# Editing a minibinder against a bacterial thiol peroxidase

The target is a bacterial thiol peroxidase.

Target sequence: MAAITFKGKPVTTGGSLPKPGTKAPEFRLVDKDLADRHLSDWKGKVKIINIVPSLDTSVCALSAKRFDAEILKEPEIVVLTVSCDLPFAQDRFCKTEGVSNIIALSQMRDKDFGRDYGAEITDGPLEGLLSRAVVVADRDGTVVYTQQVPEIGYEPDYEAALAAARKALAR

Starting binder: GEASAEELAELLDEFFELEKLQAALLLAIFDDEDDEDVELFGGYTVRELIDRMQESWDEFERAVRRLQQ

Co-folded model of the target and the binder:
Amino acid sequence: MAAITFKGKPVTTGGSLPKPGTKAPEFRLVDKDLADRHLSDWKGKVKIINIVPSLDTSVCALSAKRFDAEILKEPEIVVLTVSCDLPFAQDRFCKTEGVSNIIALSQMRDKDFGRDYGAEITDGPLEGLLSRAVVVADRDGTVVYTQQVPEIGYEPDYEAALAAARKALAR
Amino acid sequence: GEASAEELAELLDEFFELEKLQAALLLAIFDDEDDEDVELFGGYTVRELIDRMQESWDEFERAVRRLQQ
Repeated sequence: MAAITFKGKPVTTGGSLPKPGTKAPEFRLVDKDLADRHLSDWKGKVKIINIVPSLDTSVCALSAKRFDAEILKEPEIVVLTVSCDLPFAQDRFCKTEGVSNIIALSQMRDKDFGRDYGAEITDGPLEGLLSRAVVVADRDGTVVYTQQVPEIGYEPDYEAALAAARKALAR
Repeated sequence: GEASAEELAELLDEFFELEKLQAALLLAIFDDEDDEDVELFGGYTVRELIDRMQESWDEFERAVRRLQQ
């Protein structure tokens, strides 16, 4: 259970992010083509799992665009941006913002991702959405870096996440 | 199954309506318009919208399977 804030007011999540050194939990999320996607679909790639409340907010949009630009020439790194938005909204965001390198994934079928990654917000006006967090997993799905962003309105530490991903890639 | 293209279109319209409500609610919440966010959206919370979207998807998926039968 993480204690974070939104606009400086306390917010609680349903659990904690997967710990470094453990296997990232498998998931079932939905892509823009309405296909079920799983973490194992990207075995062999280093994964940046960018967890956001909604792509309809400016900070989430900035994080998706920043990661999109940073991995442009990194074929062995994938960015999976996960939210509770419907796949249609995610696809429209990517088209409108010119974002083409990240993969948007939707928690529309169930709440299992939020539960298993400890990212579901459990109180306040954002209850039910995912918190803002980053999980980096290596080629085999082992977690090598996490960040629970302590204020939902803040951007994640892009440099730390990218450094962890590039370090995992070199191994 | 006997799902029609019309039934599938209606279910997708429900998805789009729920999506619009969520986007408007989130915009209000993030823009510090605290006193109007509930009334603008008929009293729905974000959690209620998420739950309804998941239920609507289950209905859509069942309808698709019926059409494919």

Every structure and outcome here comes from a predictive model, and nothing was measured at the bench.

1. What does E19M do to the starting design? In the binder's first helix, E19 forms a salt bridge with target R92 and lies against target A89, hydrogen bonding to its backbone. The edit is predicted to be severely damaging, and the model cannot place the variant reliably. Methionine has similar reach but no carboxylate, which probably costs it both polar interactions. The starting design remains the parent, the best so far.

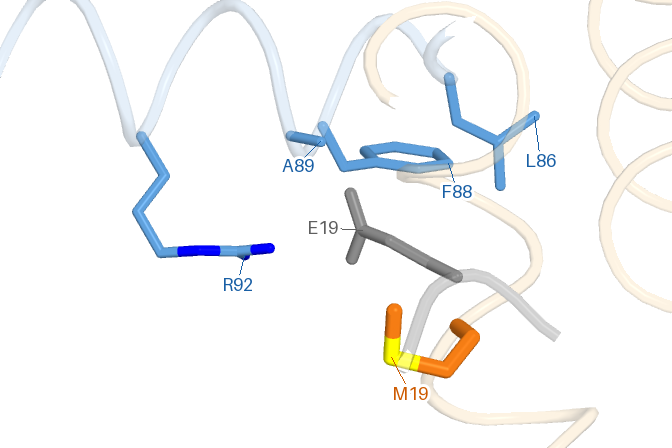
E19M near target A89 and R92, with the old side chain in gray, the new one in orange and target residues in blue. In every panel, a dashed line is a polar contact in that particular model; a bond that most other predictions lack is treated as absent in the text.

2. How does E61L fare? E61, in the binder's second helix, forms a salt bridge with target R109. The predicted effect is positive, and this variant becomes the parent. Leucine only grazes R109, while binder R47 now sits near the like charge of target K111. These contacts do not explain the gain, though the old bridge appears dispensable.

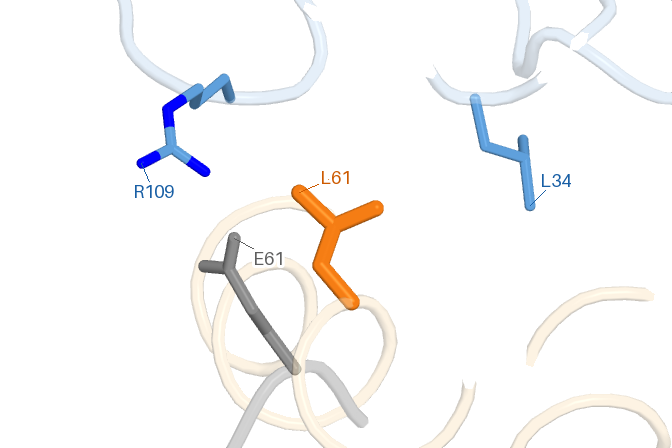
E61L beside target L34 and R109.

3. What happens when F16L, E19D, D32N and R47K come together? Binder F16 rests on target F88, E19 pairs with target R92, and D32, in a loop, brushes target K7. In the second helix, R47 holds target E127 through a salt bridge and a backbone hydrogen bond. The combination is expected to hurt badly and is dropped. No dependable binding mode emerges, and the blame cannot be divided among these conservative edits.

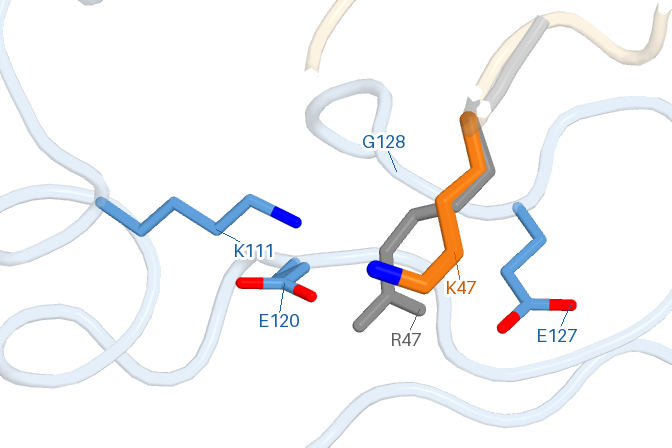
R47K with target K111, E120, E127 and G128.

4. What about R47A? The binder's arginine lies along target E127 and pairs with its charge, close to target K111. This edit is predicted to be strongly deleterious, so the parent stays. Alanine keeps the backbone hydrogen bond and some packing, but the salt bridge goes, and binder Q54 loses its hydrogen bonds to target Q107 and K111. The arginine may steady this whole stretch of helix against the target.

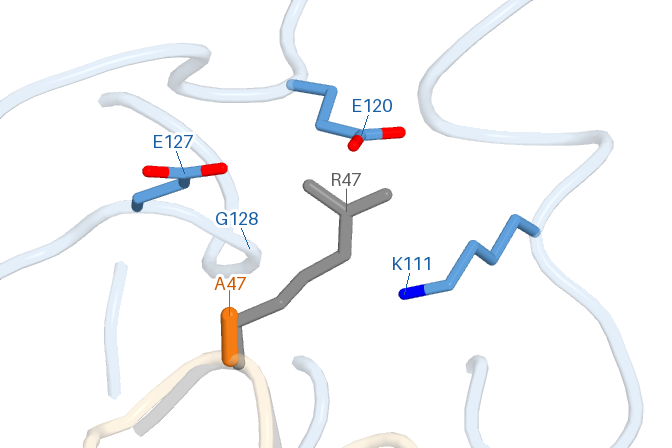
R47A with target K111, E120, E127 and G128.

5. How does E19D behave alone? The binder's glutamate reaches both the side chain of target R92 and the backbone of target A89. The predicted effect is sharply negative, with no trustworthy placement, and the edit is discarded. Aspartate keeps the charge but is a carbon shorter, suggesting that reach matters too.

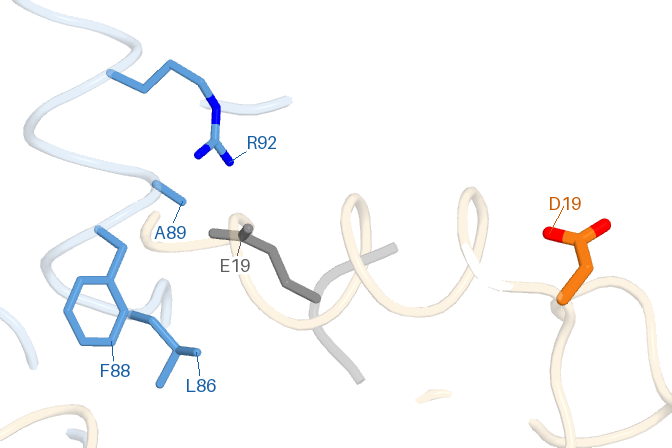
E19D near target L86, F88, A89 and R92.

6. What comes of F30L? At the end of the binder's first helix, F30 nestles against target F6, T57 and L126, and its backbone hydrogen bonds to target K7. Leucine is expected to hurt a great deal and is not kept. The model is unsure where this variant sits. A smaller, branched side chain probably cannot fill the space as a flat ring does.

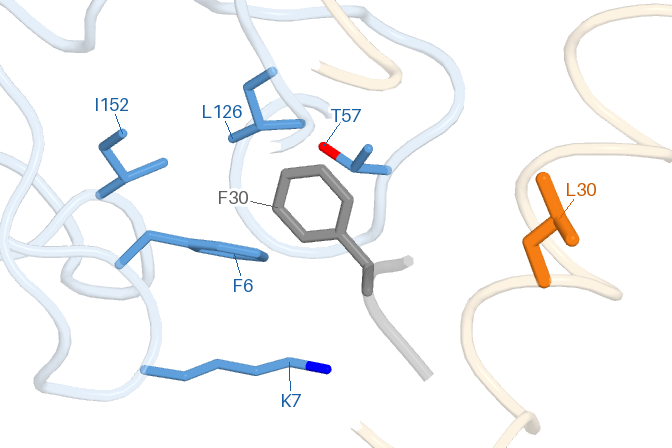
F30L among target F6, K7, T57, L126 and I152.

7. How do E19T, E39D, D51E and Q54R work as a set? Binder E19 pairs with target R92, and the loop residue E39 touches target P125. In the second helix, D51 and Q54 both engage target K111, and Q54 also hydrogen bonds to the target backbone at Q107 and D110. The set is predicted to be highly damaging, yields no convincing complex and is abandoned. Losing E19 might suffice, though an arginine near K111 could add repulsion.

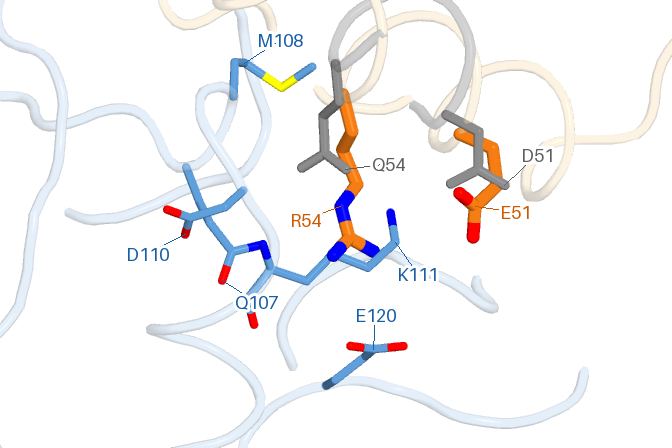
Q54R and D51E beside target Q107, M108, D110 and K111.

8. What does F15M do? In this parent, F15 in the binder's first helix leans on target L86. The predicted effect is strongly negative, and the parent is unchanged. The variant's position on the target is uncertain, leaving no contacts to interpret. In these surroundings, the rigid ring may supply support that a flexible chain cannot.

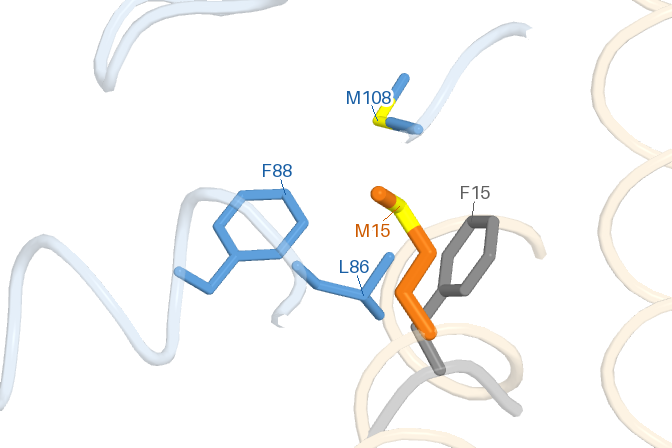
F15M near target L86, F88 and M108.

9. What is the effect of V38M? V38 lies in the loop between the binder's helices and only skims target P125. The edit is predicted to be neutral and is not carried forward. Methionine makes no lasting contact with the target, so this position probably contributes little.

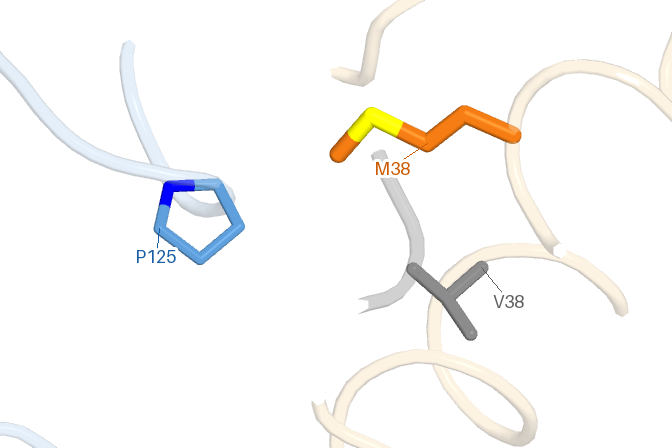
V38M beside target P125.

10. How about F30Y? The binder's phenylalanine sits against target F6, T57 and L126. Tyrosine is predicted to be very deleterious, and the parent stands. The model finds no reliable arrangement, although the only addition is a hydroxyl. This largely nonpolar site may lack the room or the hydrogen bonding partner that the hydroxyl needs.

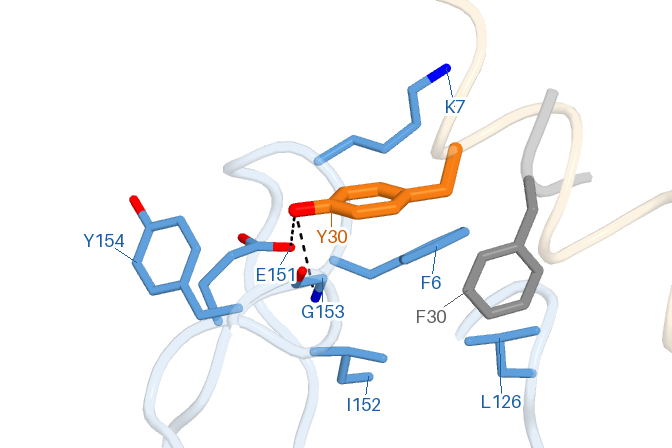
F30Y among target F6, K7, L126, I152 and Y154.

11. What follows from E19Q? Binder E19 uses its carboxylate to pair with target R92 while also bonding to the backbone of target A89. The edit is expected to hurt severely, leaves the docking in doubt and is rejected. Glutamine keeps the length and can hydrogen bond, but it is uncharged. Taken with methionine and aspartate, this suggests the site needs both charge and reach.

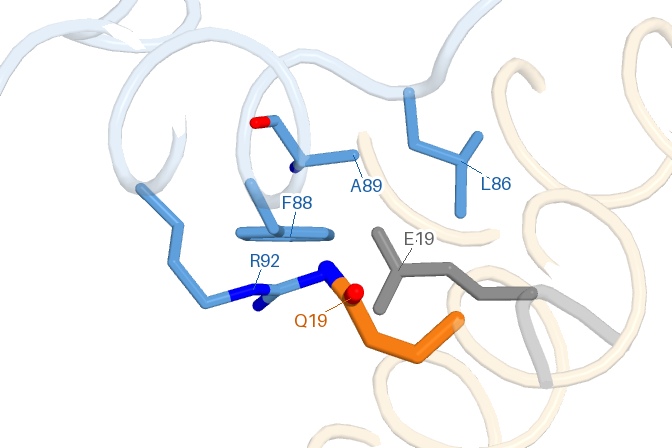
E19Q near target L86, F88, A89 and R92.

12. What do I29L, W57F, D58L and F60Y do together? Binder I29, late in the first helix, touches target F6, P125 and L126. In the second helix, W57 contacts target L34, P87, M108 and R109, D58 pairs with target R109, and F60 meets target L34 and F88. The combination is predicted to be advantageous and becomes the parent. F57 settles among target V30, L34, L86, P87, F88 and M108, L58 lies along R109, and binder L61 now reaches L34. Y60 keeps its predecessor's partners, while L29 gives up L126. Binder F16 leaves target F88, and binder F30 loses its bond to target K7. The smaller ring at 57 may fit this hydrophobic patch better, but no edit can be credited individually.

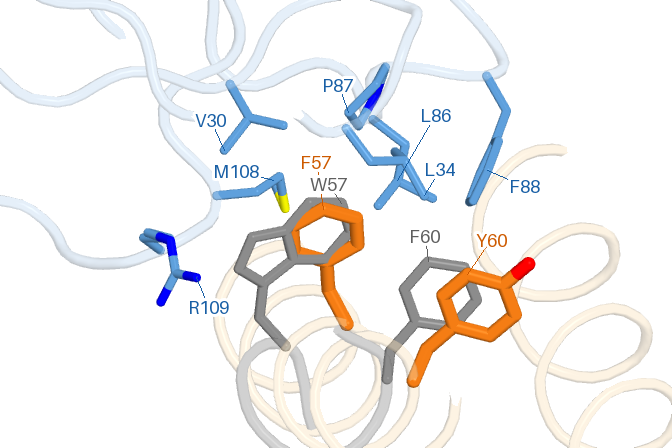
W57F and F60Y against target V30, L34, L86, P87, F88 and M108.

13. Where do F15M, E19A, Q54L and L58F lead? Binder F15 now touches target L86 and F88, E19 pairs with target R92, Q54 hydrogen bonds to target Q107, D110 and K111, and L58 rests on target R109. The predicted effect is heavily negative, so none is adopted. The model cannot settle on a complex. Removing the polar groups at both 19 and 54 is a plausible cause.

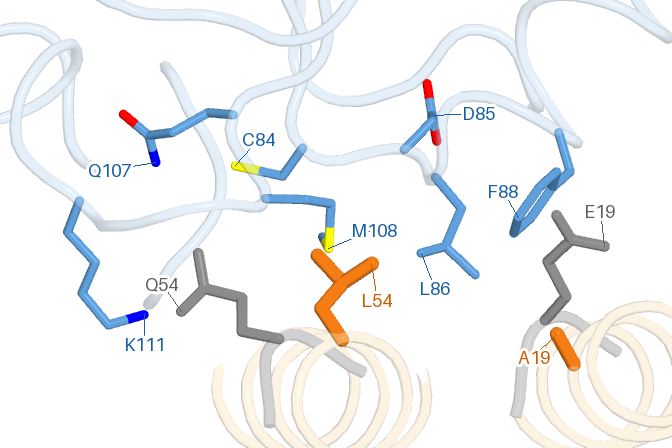
Q54L and E19A near target C84, L86, F88, Q107, M108 and K111.

14. What of F16H, E19W, F30S and F57N? Binder F16 has no persistent target contact here, E19 pairs with target R92, and F30 and F57 occupy the hydrophobic patches around target F6 and M108, respectively. This variant is predicted to be severely deleterious and is set aside. It has no credible placement, probably because it gives up the salt bridge and puts small polar groups into both patches.

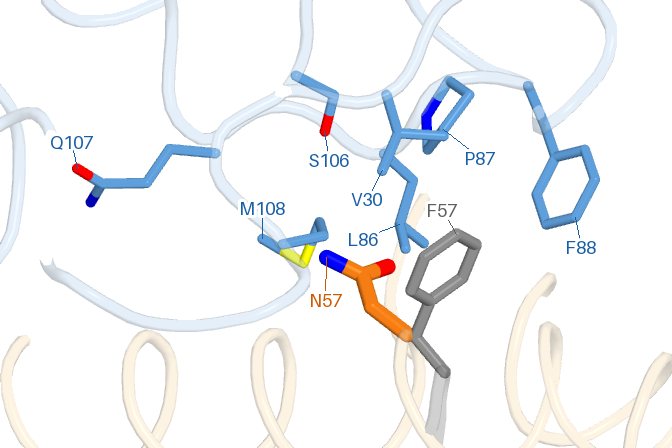
F57N among target V30, L86, P87, F88 and M108.

15. What does F15M do alone in the current parent? The binder's ring lies against target L86 and F88. The edit is predicted to be beneficial, making this variant the parent. Methionine keeps both partners, while binder F16 gains contact with target R92 and binder L26 with target T57. The same edit was predicted to hurt badly in variant 8, before the edits of variant 12 arrived. With F57 now also covering L86 and F88, a flexible chain may let the first helix seat better.

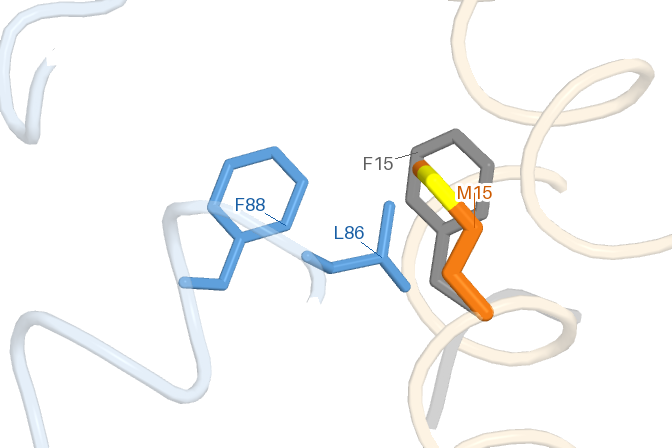
F15M beside target L86 and F88.

16. How does F30V turn out? Binder F30 fits among target F6, T57, L126 and I152. Valine is expected to hurt greatly, and phenylalanine stays. Of those partners only F6 remains, and binder M53 also loses touch with target M108. Valine seems too short to span the site, and with leucine and tyrosine it points to a need for a full, nonpolar ring.

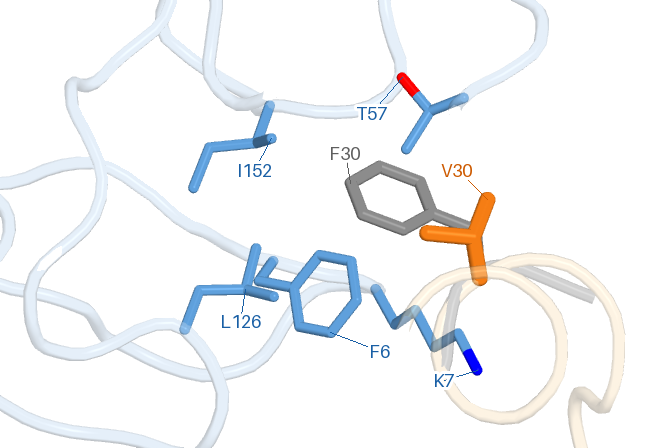
F30V among target F6, K7, T57, L126 and I152.

17. What does D34P bring? D34, in the binder's connecting loop, has no regular contact with the target. The edit is predicted to be very damaging and goes no further. The model cannot dock the variant with any certainty, and lost contacts offer no explanation. Proline restricts the backbone and might distort the loop just beyond F30.

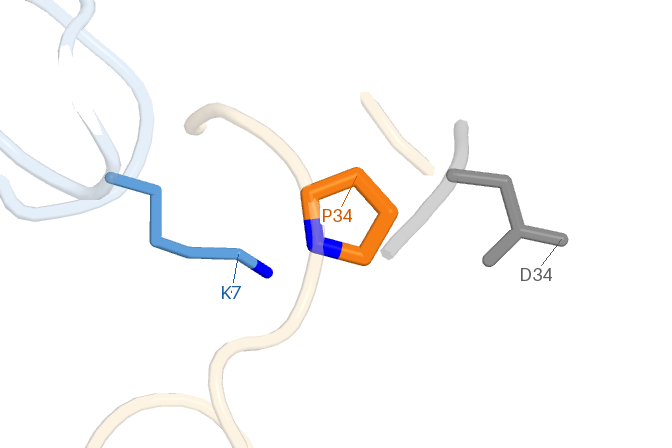
D34P near target K7.

18. How do M15F, E19Q, Q22F and R47K combine? Binder M15 touches target L86 and F88, Q22 in the same helix grazes target L129, and E19 and R47 form salt bridges with target R92 and E127, respectively. The predicted effect is negative, so the parent is retained. F15 keeps the same partners and F22 meets target D85 and L129, but neither Q19 nor K47 forms a salt bridge. Binder F16, L26 and L29 also lose contact with target R92, T57 and F6, respectively. The missing bridges may outweigh the added packing, though the edits are not separated here.

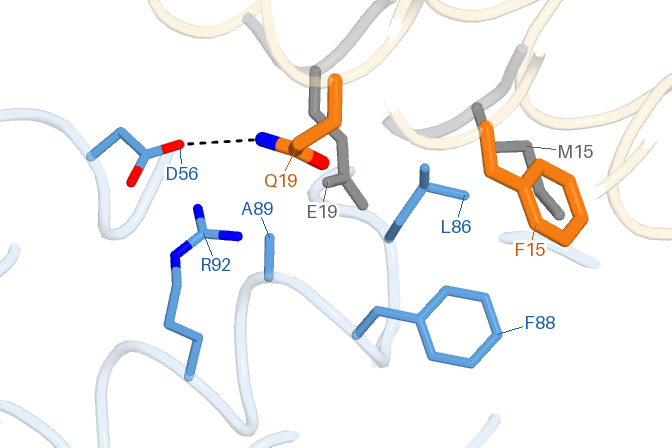
E19Q and M15F near target D56, L86, F88, A89 and R92.

19. What happens with D51Y? In the binder's second helix, D51 forms a salt bridge with target K111. The edit is predicted to be tolerated, with no clear gain, and is not adopted. Tyrosine finds no stable target contact, and binder R47 loses its backbone hydrogen bond to target E127. Neither interaction seems essential here.

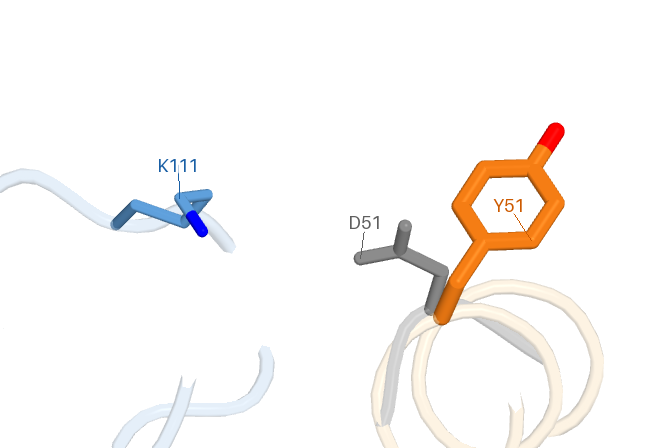
D51Y beside target K111.

The best design overall is variant 15, which carries F15M, I29L, W57F, D58L, F60Y and E61L. It has a confidently modelled interface and is predicted to be a large improvement on the start.

Final binder: GEASAEELAELLDEMFELEKLQAALLLALFDDEDDEDVELFGGYTVRELIDRMQESFLEYLRAVRRLQQ

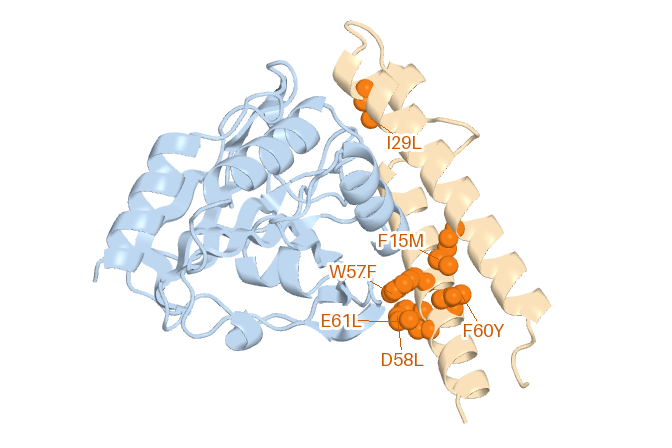
The final complex, with the target in pale blue, the binder in pale orange and side chains that differ from the start as orange spheres.

The predictions favor a binder that covers two hydrophobic patches and holds two particular salt bridges. One patch, formed by target F6, T57, L126 and I152, favors phenylalanine at binder position 30 over smaller side chains or tyrosine. The other, around target L34, L86, F88 and M108, takes F57, flanked by M15, Y60 and L61. Most of these arrived in a group, and methionine at 15 is favored only after the edits of variant 12. Between the patches, binder V46 and I50 lie against target L129.

The favored bridges join binder E19 to target R92 and binder R47 to target E127, with glutamate supplying both charge and reach at 19. Binder Q54 hydrogen bonds to target D110 and K111 and seems worth keeping, though it was never edited alone. Other charge pairs look optional: leucines can replace the acids facing target R109, and binder positions 38 and 51 each tolerate a larger side chain. The predictions argue against replacing E19 or F30, trimming R47, or placing proline at binder position 34.